# Fitting a nanobody to the strands of a DUF5666 protein

A phenylalanine stood out from the β-strands of the target, a DUF5666 domain-containing protein from Sphingomonadaceae, in a site that mixed hydrophobic and charged side chains. All structures and binding effects described here were computed, and none was tested experimentally.

Target sequence: MKFKTLSIALALIATPALAHGDDKPRHGGQVVEVGETVFELVRAPAGVSLYVMEDGDEVPAAGMMGKLFVTTGAQRSEIVLTPAAKNQFVAKGAKIAVGSKVGVLLIDRKTQARQTATFAVK

Starting nanobody: QVQLVESGGGLAKPGGSLRLSCVATGTISYIRVMGWYRQAPGKDRELVAEIFNKDQGVYADSVKGRFTISRDDAKNAVYLQMSDLKSEDTAVYYCNILIFIVGGPGAQMYIYWGQGTRVTVSS

Predicted complex (target, then binder):
Amino acid sequence: MKFKTLSIALALIATPALAHGDDKPRHGGQVVEVGETVFELVRAPAGVSLYVMEDGDEVPAAGMMGKLFVTTGAQRSEIVLTPAAKNQFVAKGAKIAVGSKVGVLLIDRKTQARQTATFAVK
Amino acid sequence: QVQLVESGGGLAKPGGSLRLSCVATGTISYIRVMGWYRQAPGKDRELVAEIFNKDQGVYADSVKGRFTISRDDAKNAVYLQMSDLKSEDTAVYYCNILIFIVGGPGAQMYIYWGQGTRVTVSS
């Protein structure tokens, strides 16, 4: 019978960060947190999506405007985001290469509040 | 450094039209949003319209259907076509731009305001 001696003791080390360090992507993308707002950028063959959460709740995309500013090496481009269902913004057919820097600008049409975030695409 | 030069304000009668222009000059790159705000006497400054790109504008409810915002990126200019003017449109109109630079070690955001152009609508 093997003793699991374990080593368990190891568990001690543990944990400091683990519990809280990372938000796992909800949609298979890359996550950036700014204050209470969580942005998730998803790159897929059909295009690019951005999902927005605030304090654990989905932020409705309807009623907001959005744009991505992409820098890839020396090249710069802009991608207009269209509100889709729930908390999703989409840009059909858009492509963003690994290594790009992406700036997010969202504007709430009702309050005029502006939100920004930055991704370094991996 | 960026400077905003506004023009096109003046006196109009109710039902009339005016076209405001704002040109950004100086060391300019990465203008992401251009817009117009206004401030009537005794009131807070309020958004009138702003535009992300040539086809995506946002308007205050009080001006929808009467005002049209447009931008010319080659000239770094933003325009406000004001039609069916009302006395409630009397205000100082301010141009606003947002510059948002992405790259290098981090993002940089700058907001610039014009000095204003007066619009007076009176019988």

## CDR2 and the aromatic contacts

With F52L+V58N+V102I, predicted binding improved greatly. In CDR2, L52 kept the backbone hydrogen bond to target K67 and still lay against M65, G66 and I107. N58 gave up target M65 but donated a hydrogen bond to the backbone of R109, something a valine side chain cannot do. In CDR3, I102 covered target K101, V102 and G103 as valine had, although a backbone bond to T71 disappeared. The credit could not be divided, and this mutant became the incumbent, the base for further mutations.

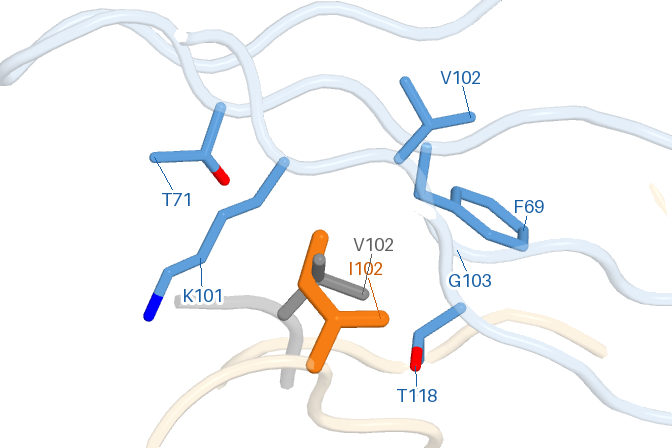
V102I near target F69, T71 and K101 to G103, with the old side chain gray, the new one orange and target residues blue. Each close-up shows one of several predicted models, with close polar atoms joined by dashes; the discussion ignores those that don't recur across predictions.

Y30I+R32M+E50D rendered the binder far less sticky in the prediction, and no reliable pose emerged. Y30 had hydrogen-bonded to target R76, while R32 and E50 had formed salt bridges with target E78 and R114. Disturbing these polar contacts together may have been too much.

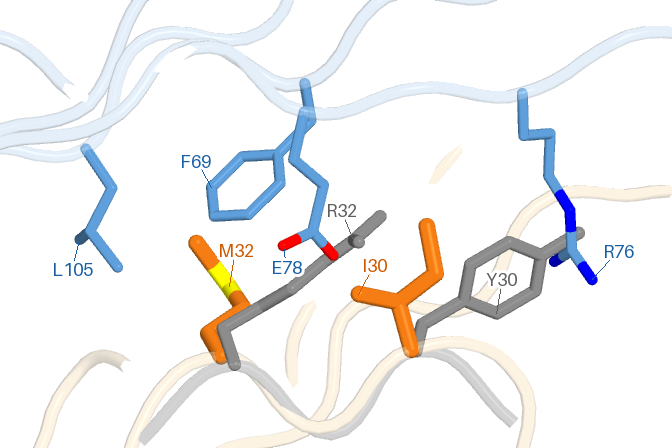
R32M and Y30I, laid onto the incumbent's pose, beside target F69, R76 and E78.

The N58V+L98F+F100I+I102V mutant was dropped, as it was expected to bind far worse. It could not be placed with confidence. Valine removed the amide that had bonded to target R109, phenylalanine added bulk beside target R114, and positions 100 and 102 both shrank. Losing the F100 ring, which had spanned target F69, G103 to L105 and T116, was one plausible cause.

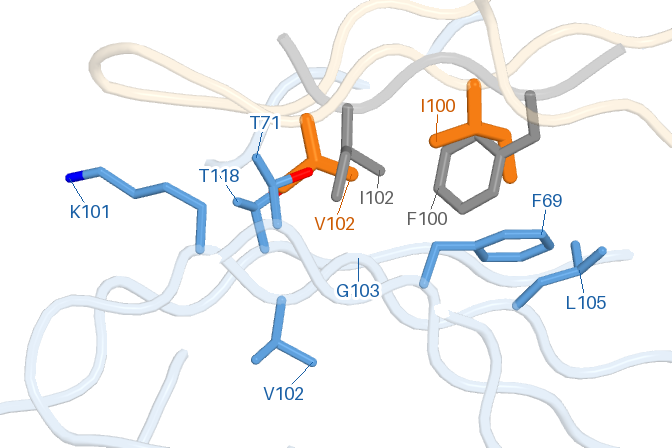
I102V and F100I near target F69, K101, G103 and L105.

The computed change in binding for Y30S+R32Y+L52I+F100Q was a large decrease, with no dependable complex to inspect. The mutations removed the ring lying on target R76 and the charge paired with E78, and altered the branching beside M65. They also put a polar amide where F100 had covered hydrophobic surface, probably a poor exchange.

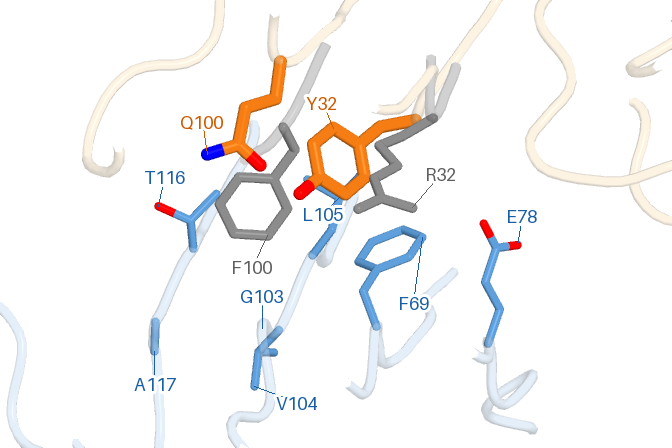
F100Q and R32Y, superimposed on the incumbent's pose, with target F69, E78 and L105.

## CDR1 and CDR3 across the strands

A107M alone amounted to a large predicted setback. The alanine had only grazed target T118, and with methionine the binding mode became uncertain. So slight a contact did not explain the result in this background.

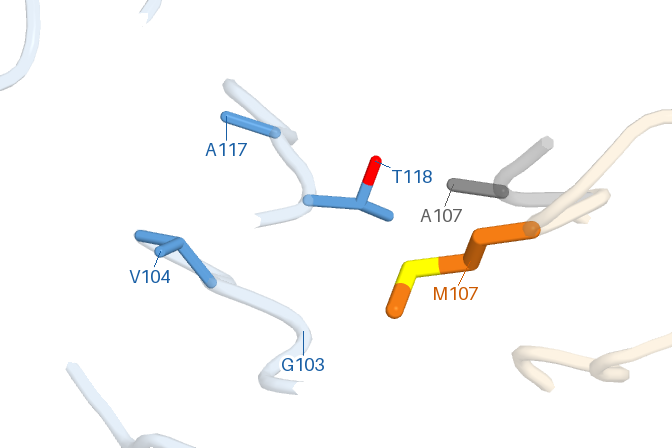
A107M, laid onto the incumbent's pose, near target G103, A117 and T118.

As for V33L, modelled binding improved, and the mutant became the incumbent. Leucine rested on target I107 just as valine had, and its longer reach may have filled that hydrophobic spot better. Target R114 also changed partners, losing its salt bridge with binder E50 and gaining a hydrogen bond with binder N96.

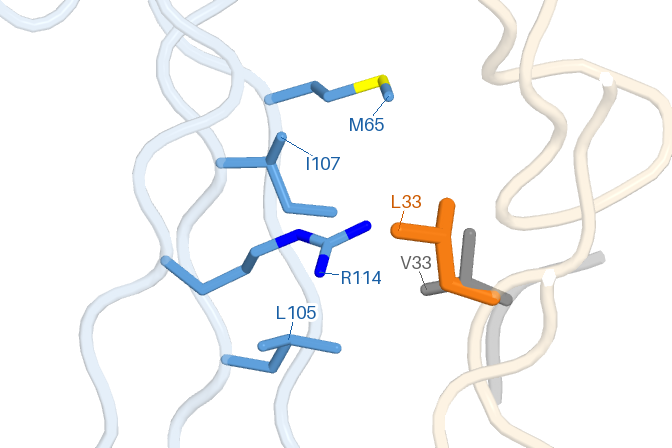
V33L among target M65, L105, I107 and R114.

R32T+L98E+F100Y+A107M made the binder stickier by prediction and was carried forward. The pose shifted. Position 32 exchanged its contacts with target F69 and E78 for a backbone hydrogen bond to K67. E98 offered a complementary charge to target R114, where leucine had merely packed, and binder E50 regained its bridge to that arginine. Y100 settled on target F69 and L105, while M107 reached target G103, T116 and T118. The methionine that had been costly alone thus took over some of the surface F100 had covered, suggesting that it needed the accompanying mutations to make room.

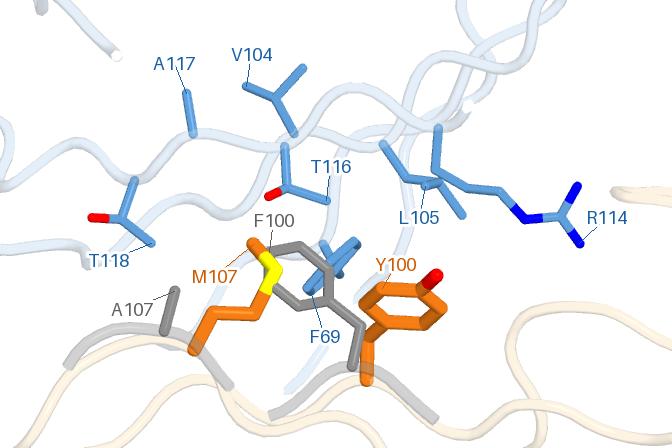
F100Y and A107M with target F69, L105, T116 and T118.

The S29D+N53F+I101L mutant was discarded, with far weaker predicted binding and no trustworthy pose. S29 had brushed target R76, I101 had leaned on that same arginine, and N53 had sat against target V80. A phenyl ring may have been too large beside V80, though it was never tested alone.

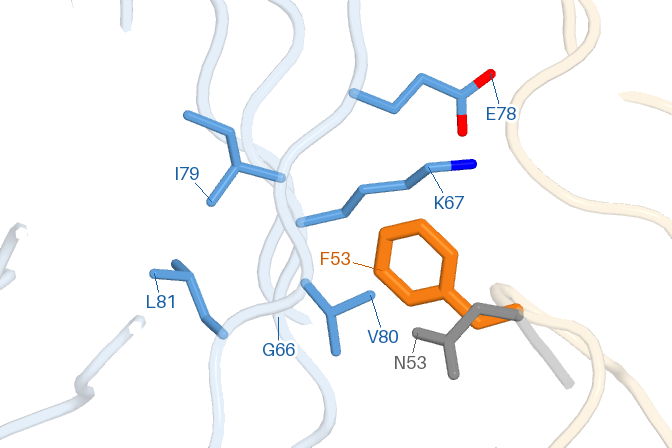
N53F near target K67, E78 and V80.

For I31V+L52Q+Y100N, the calculation returned a steep decrease in binding and left the orientation unresolved. I31 had scarcely met the target, but L52 had lain along target M65 to K67, and Y100 against F69 and L105. Polar amides were probably poor substitutes at those packing positions.

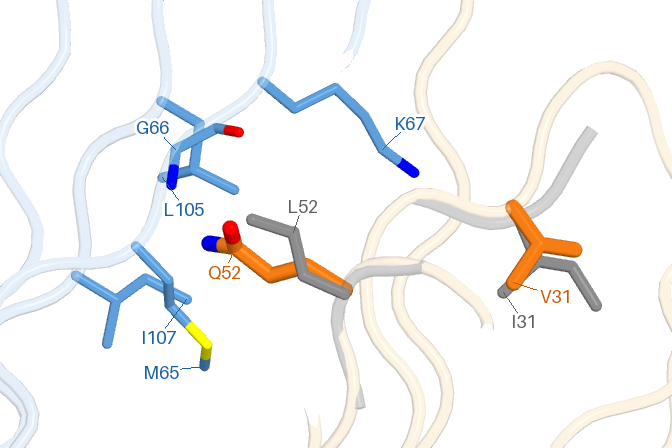
L52Q and I31V, overlaid on the incumbent's pose, beside target M65, G66 and K67.

L52N+I102V+G104T was, in sum, a major setback for predicted binding, again without a convincing pose. Position 52 turned polar, and valine shortened a side chain that had touched target F69, K101, G103 and T118. G104 had hardly reached target K101, but replacing it may have restricted the loop.

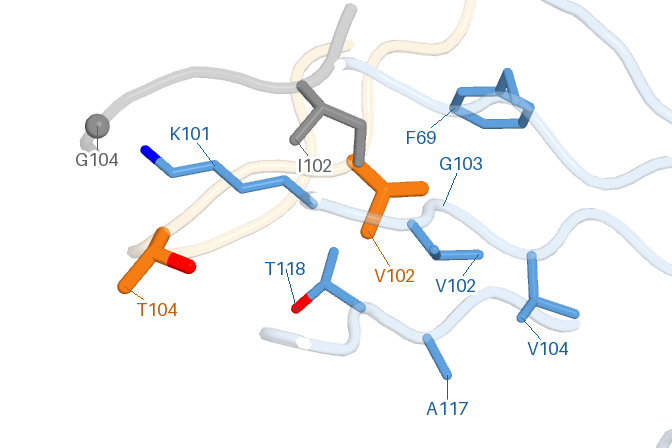
I102V and G104T, laid onto the incumbent's pose, near target F69, K101 and T118.

In the case of S29G+L33F+E98D, expected binding suffered badly, and the nanobody found no well-defined placement. Besides trimming the marginal S29, the mutations put a rigid ring where leucine had met target I107 and shortened the acid paired with target R114. Crowding or lost reach could have contributed.

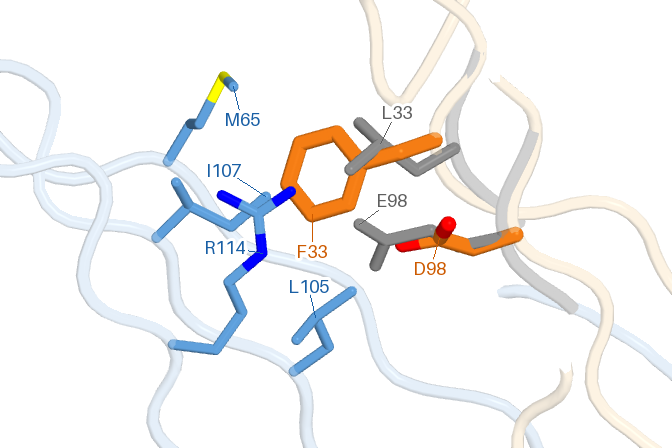
L33F and E98D, superimposed on the incumbent's pose, with target L105, I107 and R114.

N53S+E98D+Y100N left the binder far less sticky in the model, this time with readable contacts. S53 still touched target V80, and D98 still bridged to R114. N100, however, lost target L105 and only skimmed F69. Binder I102 also left F69, E50 lost its salt bridge and T32 its backbone bond. Binder M109 picked up target L105, but the missing aromatic ring remained the likeliest cause.

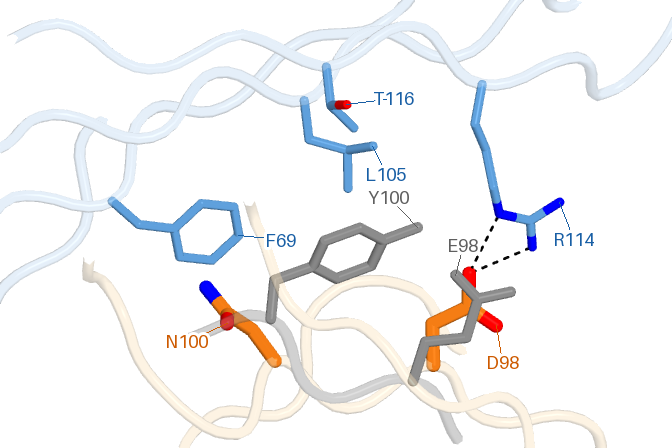
Y100N and E98D with target F69, L105, R114 and T116.

## The rim and the surface around target F69

The Y30K+N53S+G104R mutant was a keeper, predicted to bind better, and became the incumbent. Position 30 left target R76 but stayed against E78, where a positive charge may have been welcome, although no salt bridge appeared. S53 retained target V80, and R104 had no steady partner. Elsewhere, binder R71 no longer sat close to the like charge of target K67, and binder Q56 regained a hydrogen bond to the target G66 backbone, while T32 lost its own to K67. No single mutation could be credited.

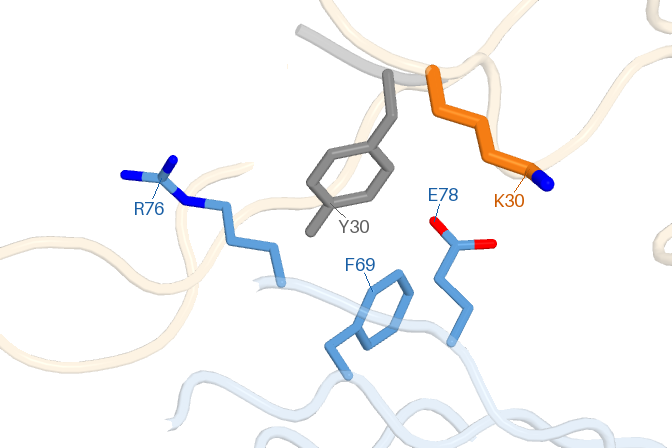
Y30K beside target F69, R76 and E78.

The predicted effect of T32M+Y100F+I102Y on binding was a large decrease. Threonine had touched only target F69, whereas M32 spread over K67, L68, F69 and L105, and the pose shifted. F100 moved off target L105 and T116 onto G103 and V104, Y102 retained only K101, and binder M107 lost G103 and T116. Extra bulk at 32 and 102 may have disrupted the shared CDR3 packing.

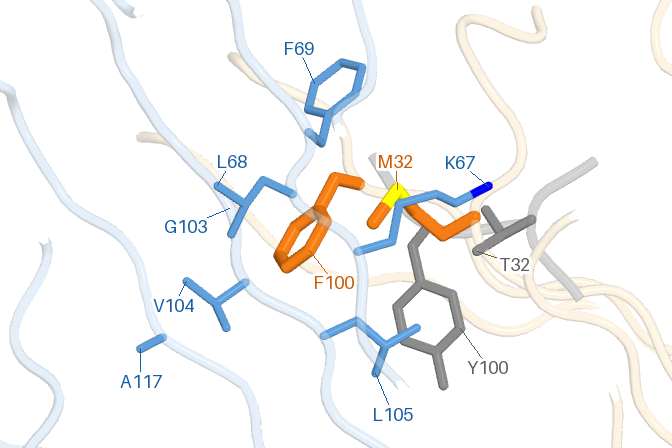
Y100F and T32M with target K67, L68, F69 and L105.

## The CDR2 edge

S53T+G57A+G106S added up to an essentially neutral change in predicted binding, so the incumbent stayed. T53 kept target V80, A57 kept the backbone hydrogen bond to target R109, and S106 remained at the fringe of target T118. A new backbone bond from binder P105 to T118 may have been offset by the loss of the Q56 bond to target G66 and by binder R104 approaching target K101.

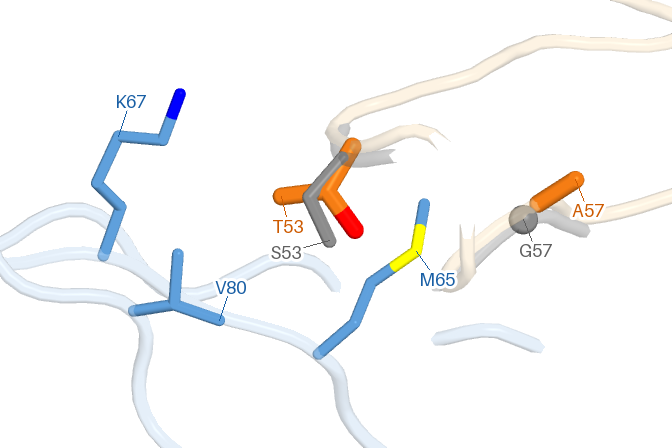
G57A and S53T near target M65, K67 and V80.

With G57L, computed binding was about unchanged, and the mutation was not retained. Leucine preserved the bond to target R109, and binder R104 again approached target K101. Position 57 presumably accepted both alanine and leucine because its contact ran through the backbone.

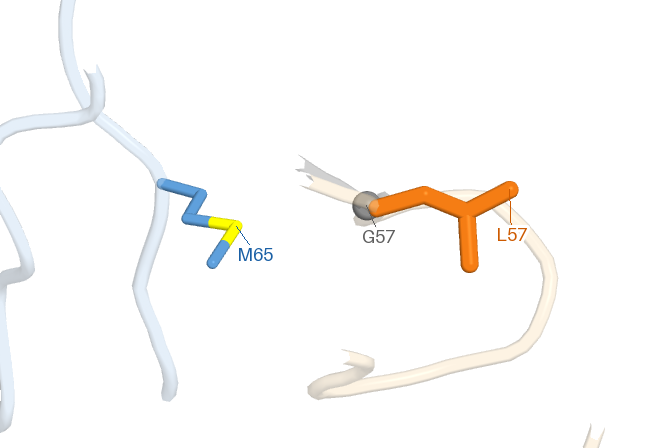
G57L beside target M65.

## The whole interface

The best design overall was the incumbent established by Y30K+N53S+G104R. It carried Y30K+R32T+V33L+F52L+N53S+V58N+L98E+F100Y+V102I+G104R+A107M, had a confidently modelled interface, and was predicted to bind far better than the starting nanobody.

Final sequence: QVQLVESGGGLAKPGGSLRLSCVATGTISKITLMGWYRQAPGKDRELVAEILSKDQGNYADSVKGRFTISRDDAKNAVYLQMSDLKSEDTAVYYCNIEIYIIGRPGMQMYIYWGQGTRVTVSS

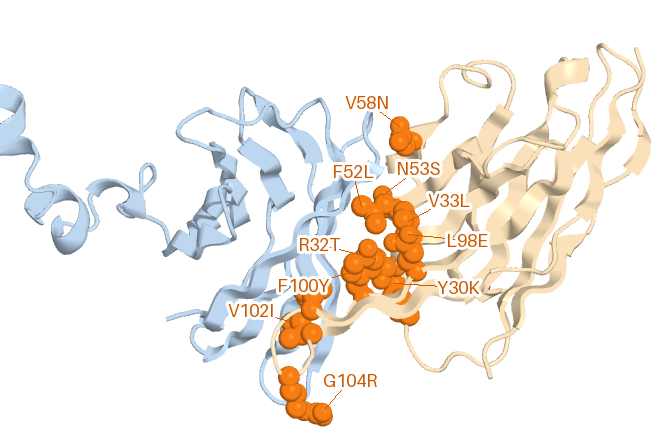
The final complex, with the target pale blue, the binder pale orange and side chains that differ from the start as orange spheres.

The predictions favored covering target F69, G103, L105 and T116 with CDR3: an aromatic ring at binder position 100, isoleucine at 102 and, in the company of T32, E98 and Y100, methionine at 107. They favored leucines at 33 and 52 against target I107 and M65, glutamates at 50 and 98 facing target R114, and asparagine at 58 for the backbone of target R109. Small polar residues suited 32 and 53, lysine suited 30, and 57 was permissive. They disfavored amides at 52 or 100, a return to valine at 102, and bulky replacements at 32, 33, 53 or 102, although each of those warnings came from mutants carrying several mutations.